Researcher: The target is a bacterial TIGR04076 family protein, with the sequence: MEFSEEKVKAISQARGMKPVRVTLVEKIGVCPHEVGDNFLYHHPMFTPQGVCGVAAHSMMPFVQRSADGVPSWEKDNPAIYLIHCPSKKGTIWRIERAE

The starting minibinder is: GLTEAEWDELKEDAREQFEESLDEINELMEENPEYKEFIEAWKEFLTKAYNSAVEFIEDNEDNGGSIDAIQMAEALKYFMPRTVEDLYELIKLN

Computed backbone of the complex, before any changes:
């Protein structure tokens, strides 16, 4: 089911969320994406076109925390989440507010 | 790392929140039958995120646990009720 981009942005604004960019920063195993590929979320439940489903499902909770401005566990980098996709050898994604 | 009992507690807490969130989504579906297909899709995405997070936690539990697994459990418990609130708001905007 799709809502218009305008409606998705409206709910994000109403909930105090900011857009979030996810970037593939490391391929340890096989992944259809290339390092540096990035995607923009307007809401954590509306995955951008082209993001691998496994990565998308594992990233959703952290995309939401980033959108809400919740600091990560990295004291020196609290604006950034570094999350492992749970594929066999995995990948690492950087998740941060796009501002 | 965490003990086996501590890992079981983190997973059980997440499971309880997941079931509460599912109950709330099902109530929204009953109250808003015109959005049934959309709400079913929302429920499916939440379920897939939960299952993926639990799998991640279990994979990391056996390797001595990592901060990522603990943070995944924490994030998951936050994500699920927040997602239900977002669903409610989205329905209201239509």
């Amino acid at each position: 089911m799709e809502f218009s981009e305008e409606k998705v942005k409206a709910i994000s604004q109403a909930r105090g969320m900011k857009p979030v960019r996810v970037t593939l920063v490391e391929k340890i195993g096989v992944c259809p994406h290339e390092v540096g590929d990035n995607f923009l979320y307007h809401h954590p439940m509306f995955t951008p076109q082209g993001v691998c489903g496994v990565a998308a499902h594992s990233m959703m909770p952290f995309v939401q925390r980033s959108a809400d401005g919740v600091p990560s566990w990295e004291k020196d980098n609290p604006a950034i989440y570094l999350i492992h996709c749970p594929s066999k050898k995995g990948t690492i994604w950087r998740i941060e507010r796009a501002e | 790392g965490l003990t086996e009992a501590e890992w079981d507690e983190l997973k059980e807490d997440a499971r309880e929140q997941f079931e509460e969130s599912l109950d709330e989504i099902n109530e929204l579906m009953e109250e808003n039958p015109e959005y049934k297909e959309f709400i079913e899709a929302w429920k499916e995405f939440l379920t897939k995120a939960y299952n993926s997070a639990v799998e991640f936690i279990e994979d990391n539990e056996d390797n001595g646990g990592s901060i990522d697994a603990i943070q995944m459990a924490e994030a998951l418990k936050y994500f699920m009720p927040r997602t239900v609130e977002d669903l409610y708001e989205l329905i209201k905007l239509n």

Modeller: All structures and binding outcomes here are computed predictions, not measurements.

Researcher: The first candidate changes the binder's L to Q at position 46 and D to P at position 86. What happens?

Modeller: Binder L46 only grazes target M45, while D86 forms a salt bridge with target R15 and a hydrogen bond to H43. Predicted affinity falls sharply, and no reliable binding pose emerges. Proline probably disrupts helix 3, though the glutamine may contribute. The starting design remains the reference.

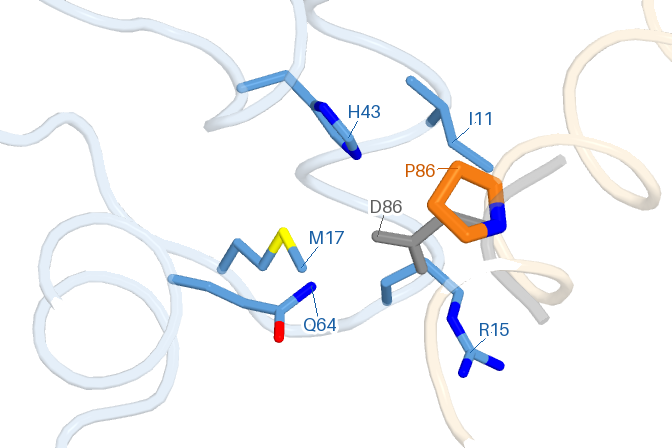
D to P at position 86, overlaid on the earlier pose near target R15 and H43, with the old side chain gray, the new one orange and target residues blue. In every panel, a dashed line is a polar contact in that particular model; only those that persist from model to model count as bonds in the text.

Researcher: What about D to E at position 68 with R to L at position 82?

Modeller: Binder D68 hydrogen-bonds to target H84. R82 lies against target M17 and Q64, hydrogen-bonds to the R15 backbone and pairs with the target's own D68. This candidate comes out far behind in the prediction, without a dependable pose. Leucine cannot make arginine's polar contacts, a plausible cause, but the pair leaves the blame unsettled.

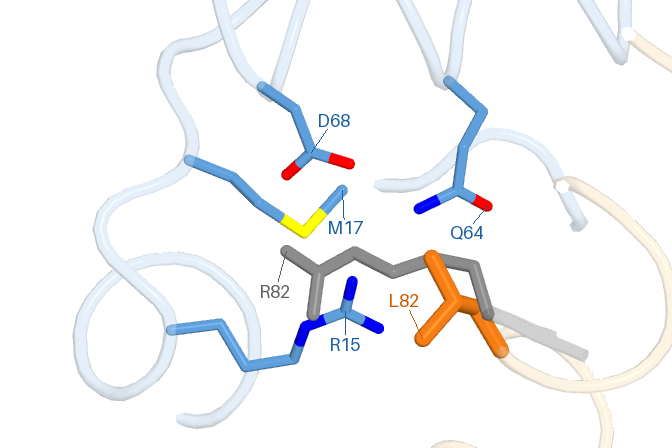
R to L at position 82, with target R15, M17, Q64 and D68.

Researcher: And L to I at position 46 with A to F at position 75?

Modeller: L46 brushes target M45, and A75 nestles against target P61 and F62. The predicted effect is strongly negative, and the binder cannot be placed with confidence. A phenyl ring may be too large for the alanine's space, although its effect is not isolated.

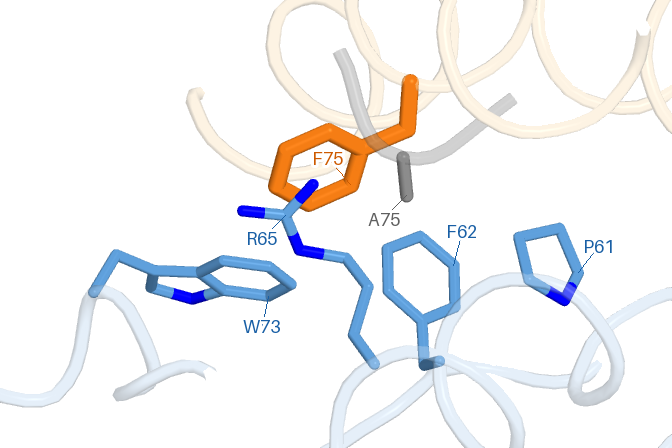
A to F at position 75, beside target P61 and F62.

Researcher: What does R to L at position 82 do alone?

Modeller: It removes the arginine that reaches target D68 and the R15 backbone. Predicted affinity falls steeply, with no convincing pose. This substitution is thus enough to do the damage, probably because a purely hydrophobic side chain suits this polar patch poorly.

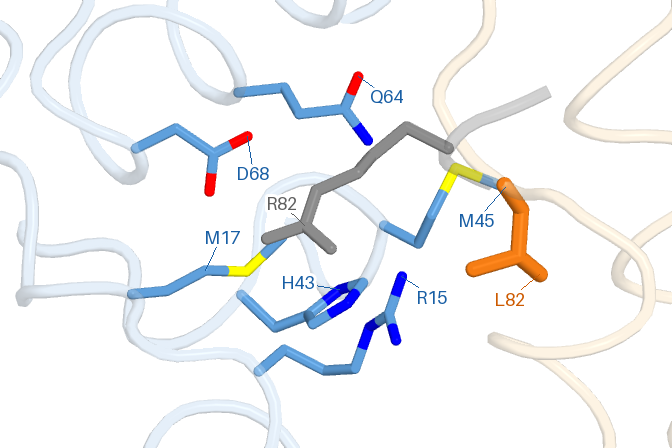
R to L at position 82, overlaid on the earlier pose near target R15, Q64 and D68.

Researcher: How does A to D at position 75 fare?

Modeller: The alanine's methyl group rests on target P61 and F62. Aspartate comes out far behind in the prediction and yields no trustworthy complex. The likely cost is burying a charge against two nonpolar rings, which cannot replace the water it gives up.

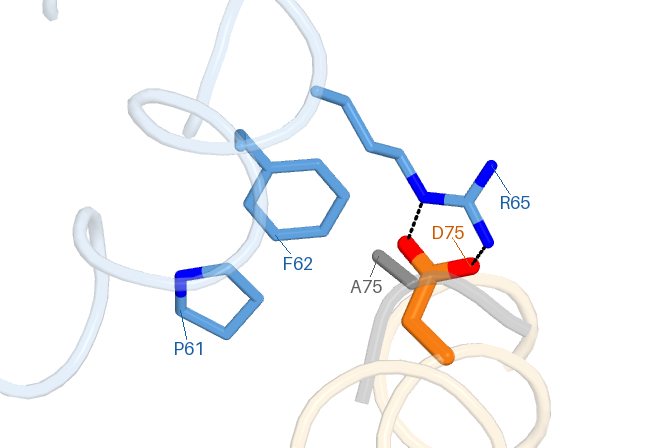
A to D at position 75, with target P61, F62 and R65.

Researcher: Next is A to W at position 75 with R to I at position 82.

Modeller: A75 sits on target P61 and F62, and R82 bonds to target D68 and the R15 backbone. The predicted effect is heavily negative, leaving the pose unresolved. Crowding by tryptophan and the loss of a polar side chain at 82 could each explain it.

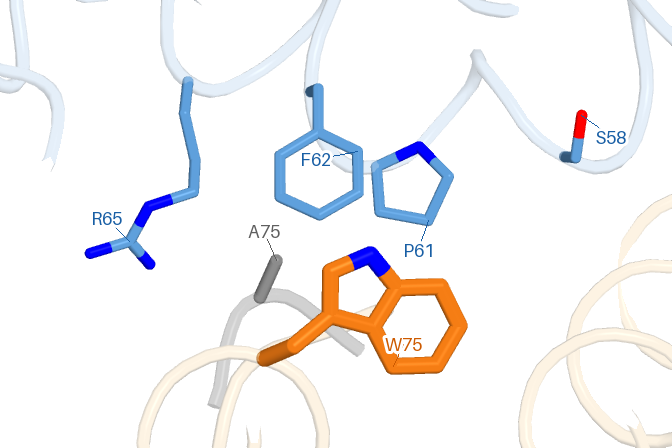
A to W at position 75, overlaid on the earlier pose near target P61 and F62.

Researcher: What about R to K at position 82 with D to N at position 86?

Modeller: R82 pairs with target D68 and touches R15, M17 and Q64, while D86 engages target R15 and H43. Predicted affinity rises greatly, making this the new reference. Both salt bridges disappear, but K82 still lies against target Q64, near the like charge of R15. N86 hydrogen-bonds to target R15 and Q64 and contacts H43 and M45, and helix 2 shifts some contacts too. An amide both donates and accepts hydrogen bonds, which may suit this site, but neither substitution can claim the gain alone.

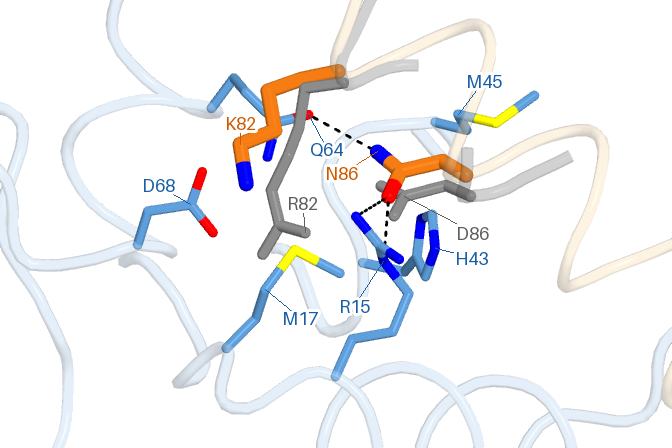
R to K at position 82 and D to N at position 86, with target R15, H43, M45 and Q64.

Researcher: From there, what do M to I at position 72 and F to E at position 79 do?

Modeller: M72 touches target F62, and F79 covers target M60, P61 and Q64. The pair comes out far behind in the prediction. I72 keeps its contact, while E79 gains hydrogen bonds to target Q64 and a salt bridge with R65 but leaves M60. The new polar bonds apparently fail to replace the aromatic packing.

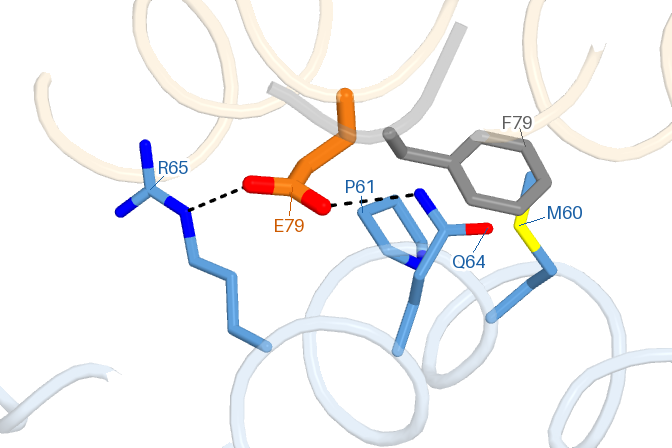
F to E at position 79, with target M60, P61, Q64 and R65.

Researcher: And E to Y at position 74?

Modeller: E74 lies against target W73 and hydrogen-bonds to it. Predicted affinity falls. Tyrosine keeps the packing but loses the bond, suggesting that a well-placed acceptor matters more here than an added ring.

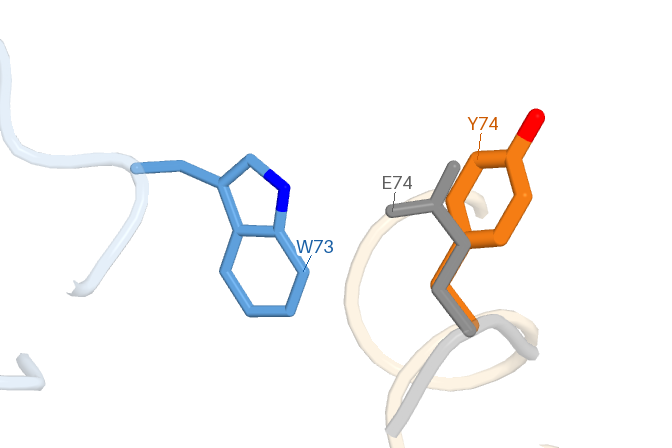
E to Y at position 74, beside target W73.

Researcher: What does N to D at position 63 do?

Modeller: N63 sits in a binder loop with no lasting target contact. The predicted effect is positive, so D63 joins the reference. It makes no stable contact either, though binder F56 now reaches target P86 and S87. Longer-range attraction to target K88 is conceivable, but the contacts offer no direct explanation.

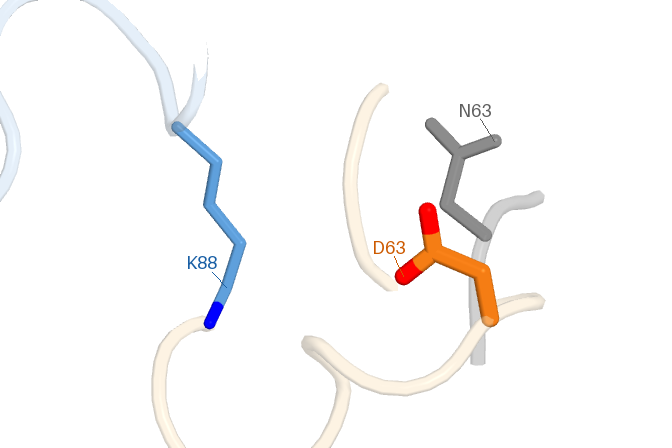
N to D at position 63, with target K88.

Researcher: How about E to Q at position 44 with Q to R at position 71?

Modeller: E44 has no regular partner on the target, and Q71 leans on target W73. Predicted affinity is essentially unchanged, so the reference stays. Q44 remains unengaged and R71 still meets W73, which seems to accept either long side chain.

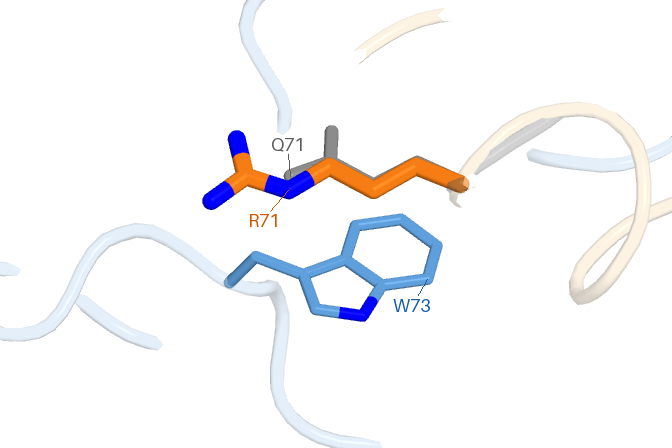
Q to R at position 71, beside target W73.

Researcher: Next is F to V at position 38 with L to I at position 76.

Modeller: F38, in helix 2, fits against target F3, M45 and F46, while L76 skims target P61. The predicted effect is strongly negative. I76 meets P61 more fully, but V38 holds none of the old contacts, and binder Y35 loses target F3. Valine is probably too short to reach this hydrophobic cluster, though the isoleucine may share the blame.

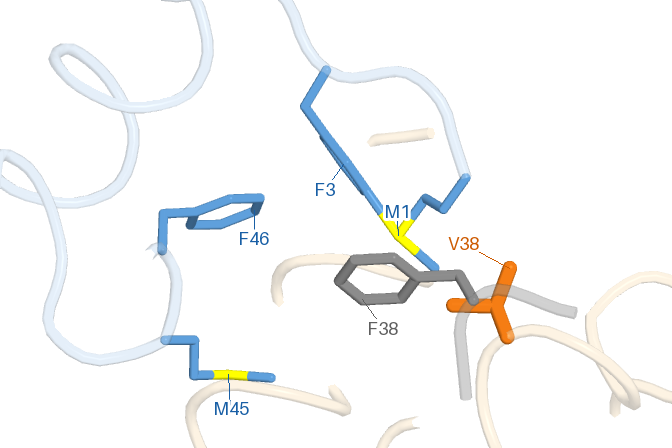
F to V at position 38, with target F3, M45 and F46.

Researcher: What about N to Q at position 86 with L to I at position 87?

Modeller: N86 hydrogen-bonds to target R15 and Q64, and L87 rests on target M45. The candidate comes out about level in the prediction and is not kept. Q86 preserves both bonds, consistent with either amide serving here. I87 loosens from M45 and binder F38 loses some packing, perhaps offset by new salt bridges to target D68 and R15.

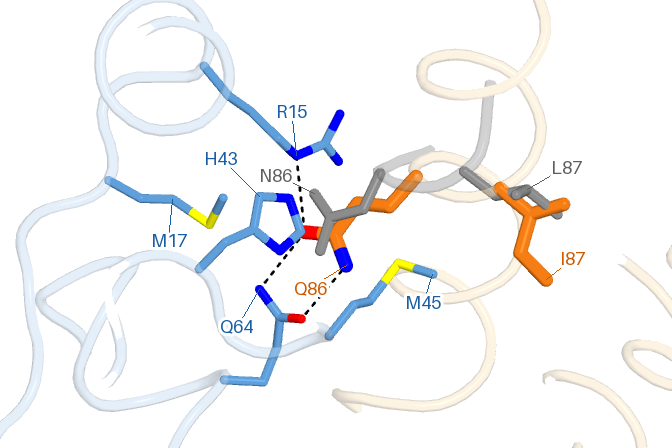
N to Q at position 86 and L to I at position 87, with target R15, M45 and Q64.

Researcher: And W to M at position 42 with N to F at position 94?

Modeller: W42 spans target M45 and M60, while the terminal N94 touches target F3 and hydrogen-bonds to K7. Here predicted affinity falls. M42 contacts target M1 and M45 but misses M60, and F94 retains only F3. Losing either the broad ring or the bonds to K7 could be responsible.

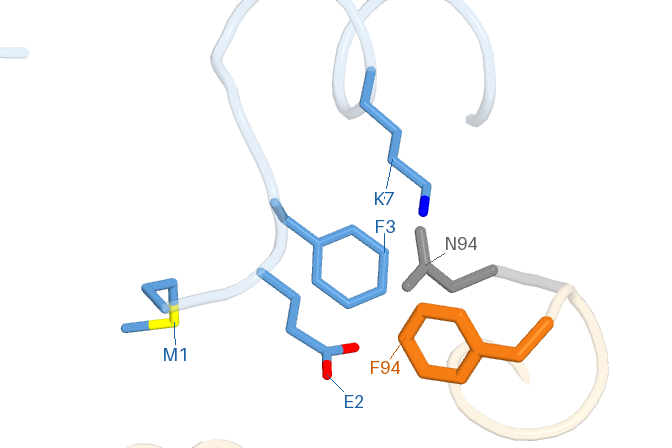
N to F at position 94, with target F3 and K7.

Researcher: What follows from L to I at position 76 with L to D at position 90?

Modeller: L76 just reaches target P61, whereas L90 sits among target F3, I11, H43, M45 and F46. This comes out behind in the prediction. I76 stays marginal, and D90 trades the packing for a salt bridge with target R15 and a hydrogen bond to H43. That largely nonpolar pocket probably prefers leucine, although I76 is again a possible contributor.

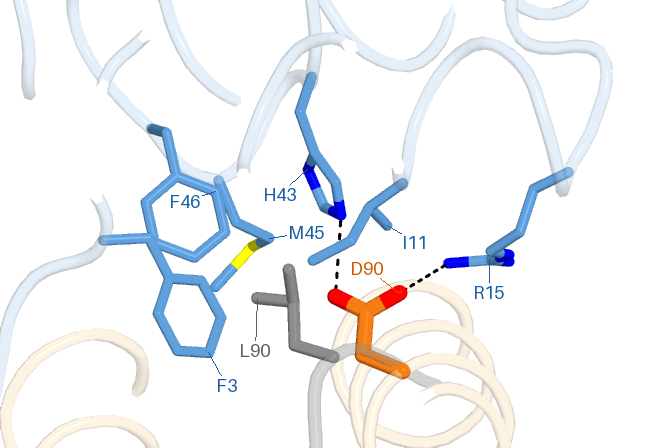
L to D at position 90, with target F3, I11, R15, H43, M45 and F46.

Researcher: How do F to Q at position 56 and Y to D at position 78 fare?

Modeller: F56 contacts target H84, P86 and S87. Y78 lies across target Q64, R65, D68 and V70, hydrogen-bonding to that aspartate. The predicted effect is negative. Q56 keeps target P86 and bonds to S58, while D78 makes only a salt bridge with target R65. The surface covered by the two rings seems worth more than these polar links.

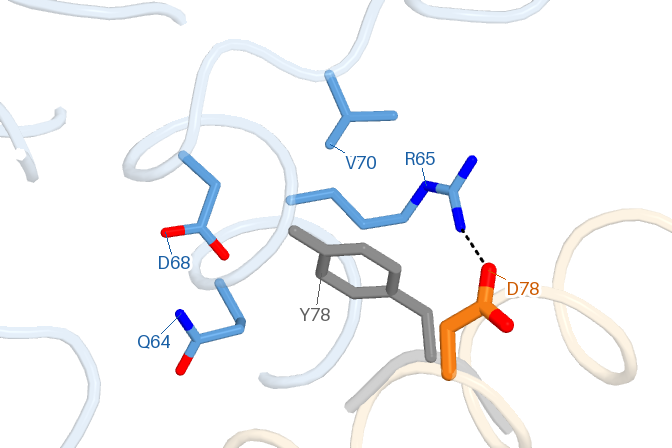
Y to D at position 78, with target Q64, R65, D68 and V70.

Researcher: What about A to V at position 49 with E to F at position 89?

Modeller: In the reference, A49 touches target H57 and E89 lies against target R15. The pair comes out ahead in the prediction and is kept. V49 extends to target M60 and P61 as well as H57, and F89 stays on R15, although binder W42, F56 and N94 give up some contact. Valine may fill spare hydrophobic space, and an aromatic ring can pair favorably with arginine, but their separate contributions are unknown.

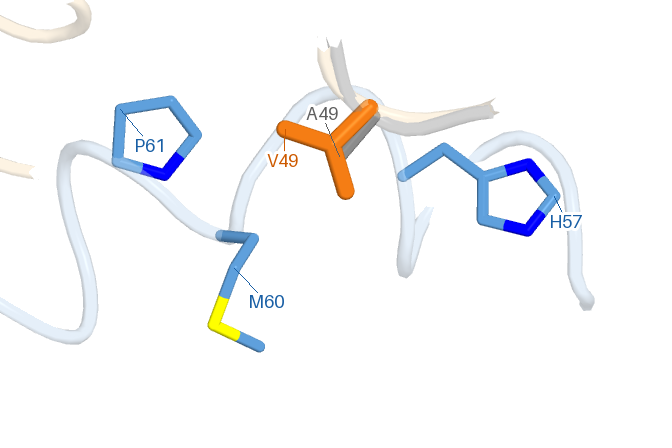
A to V at position 49, with target H57, M60 and P61.

Researcher: Which design is best overall?

Modeller: That last candidate, which is far ahead of the start in the prediction. It carries V49, D63, K82, N86 and F89, and its sequence is: GLTEAEWDELKEDAREQFEESLDEINELMEENPEYKEFIEAWKEFLTKVYNSAVEFIEDNEDDGGSIDAIQMAEALKYFMPKTVENLYFLIKLN

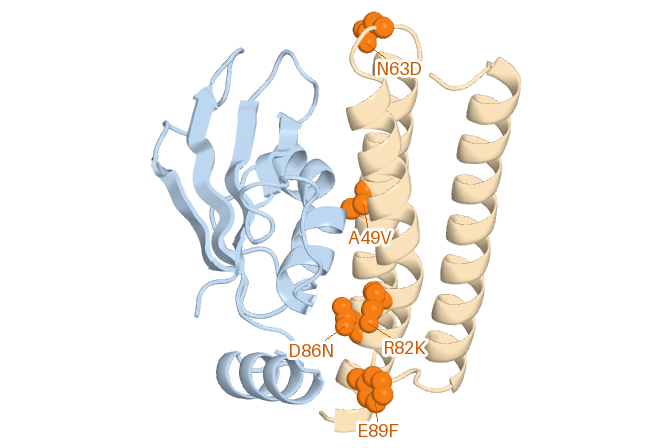
The whole final complex, with the target pale blue, the binder pale orange and side chains that differ from the start as orange spheres.

Researcher: So what does this target want from a binder?

Modeller: The predictions favor broad hydrophobic packing from helices 2 and 3. Binder F38 and L90 cover target F3, M45 and F46, with W42 also on M45. Binder V49 and F79 cover target M60 and P61, while the rings of F56 and Y78 lie against target H84 and R65 respectively. Most of this evidence comes from paired substitutions, so individual roles are inferred.

Around that core, they favor a small alanine at 75, a glutamate at 74 facing target W73, and an aspartate in the loop at 63. They also favor lysine at 82 together with an amide at 86 that bonds to target R15 and Q64.

They argue against charge, and probably bulk, at 75, a purely hydrophobic residue at 82 and proline within helix 3. Replacing large packing side chains with acidic ones is disfavored too, even when a new salt bridge forms.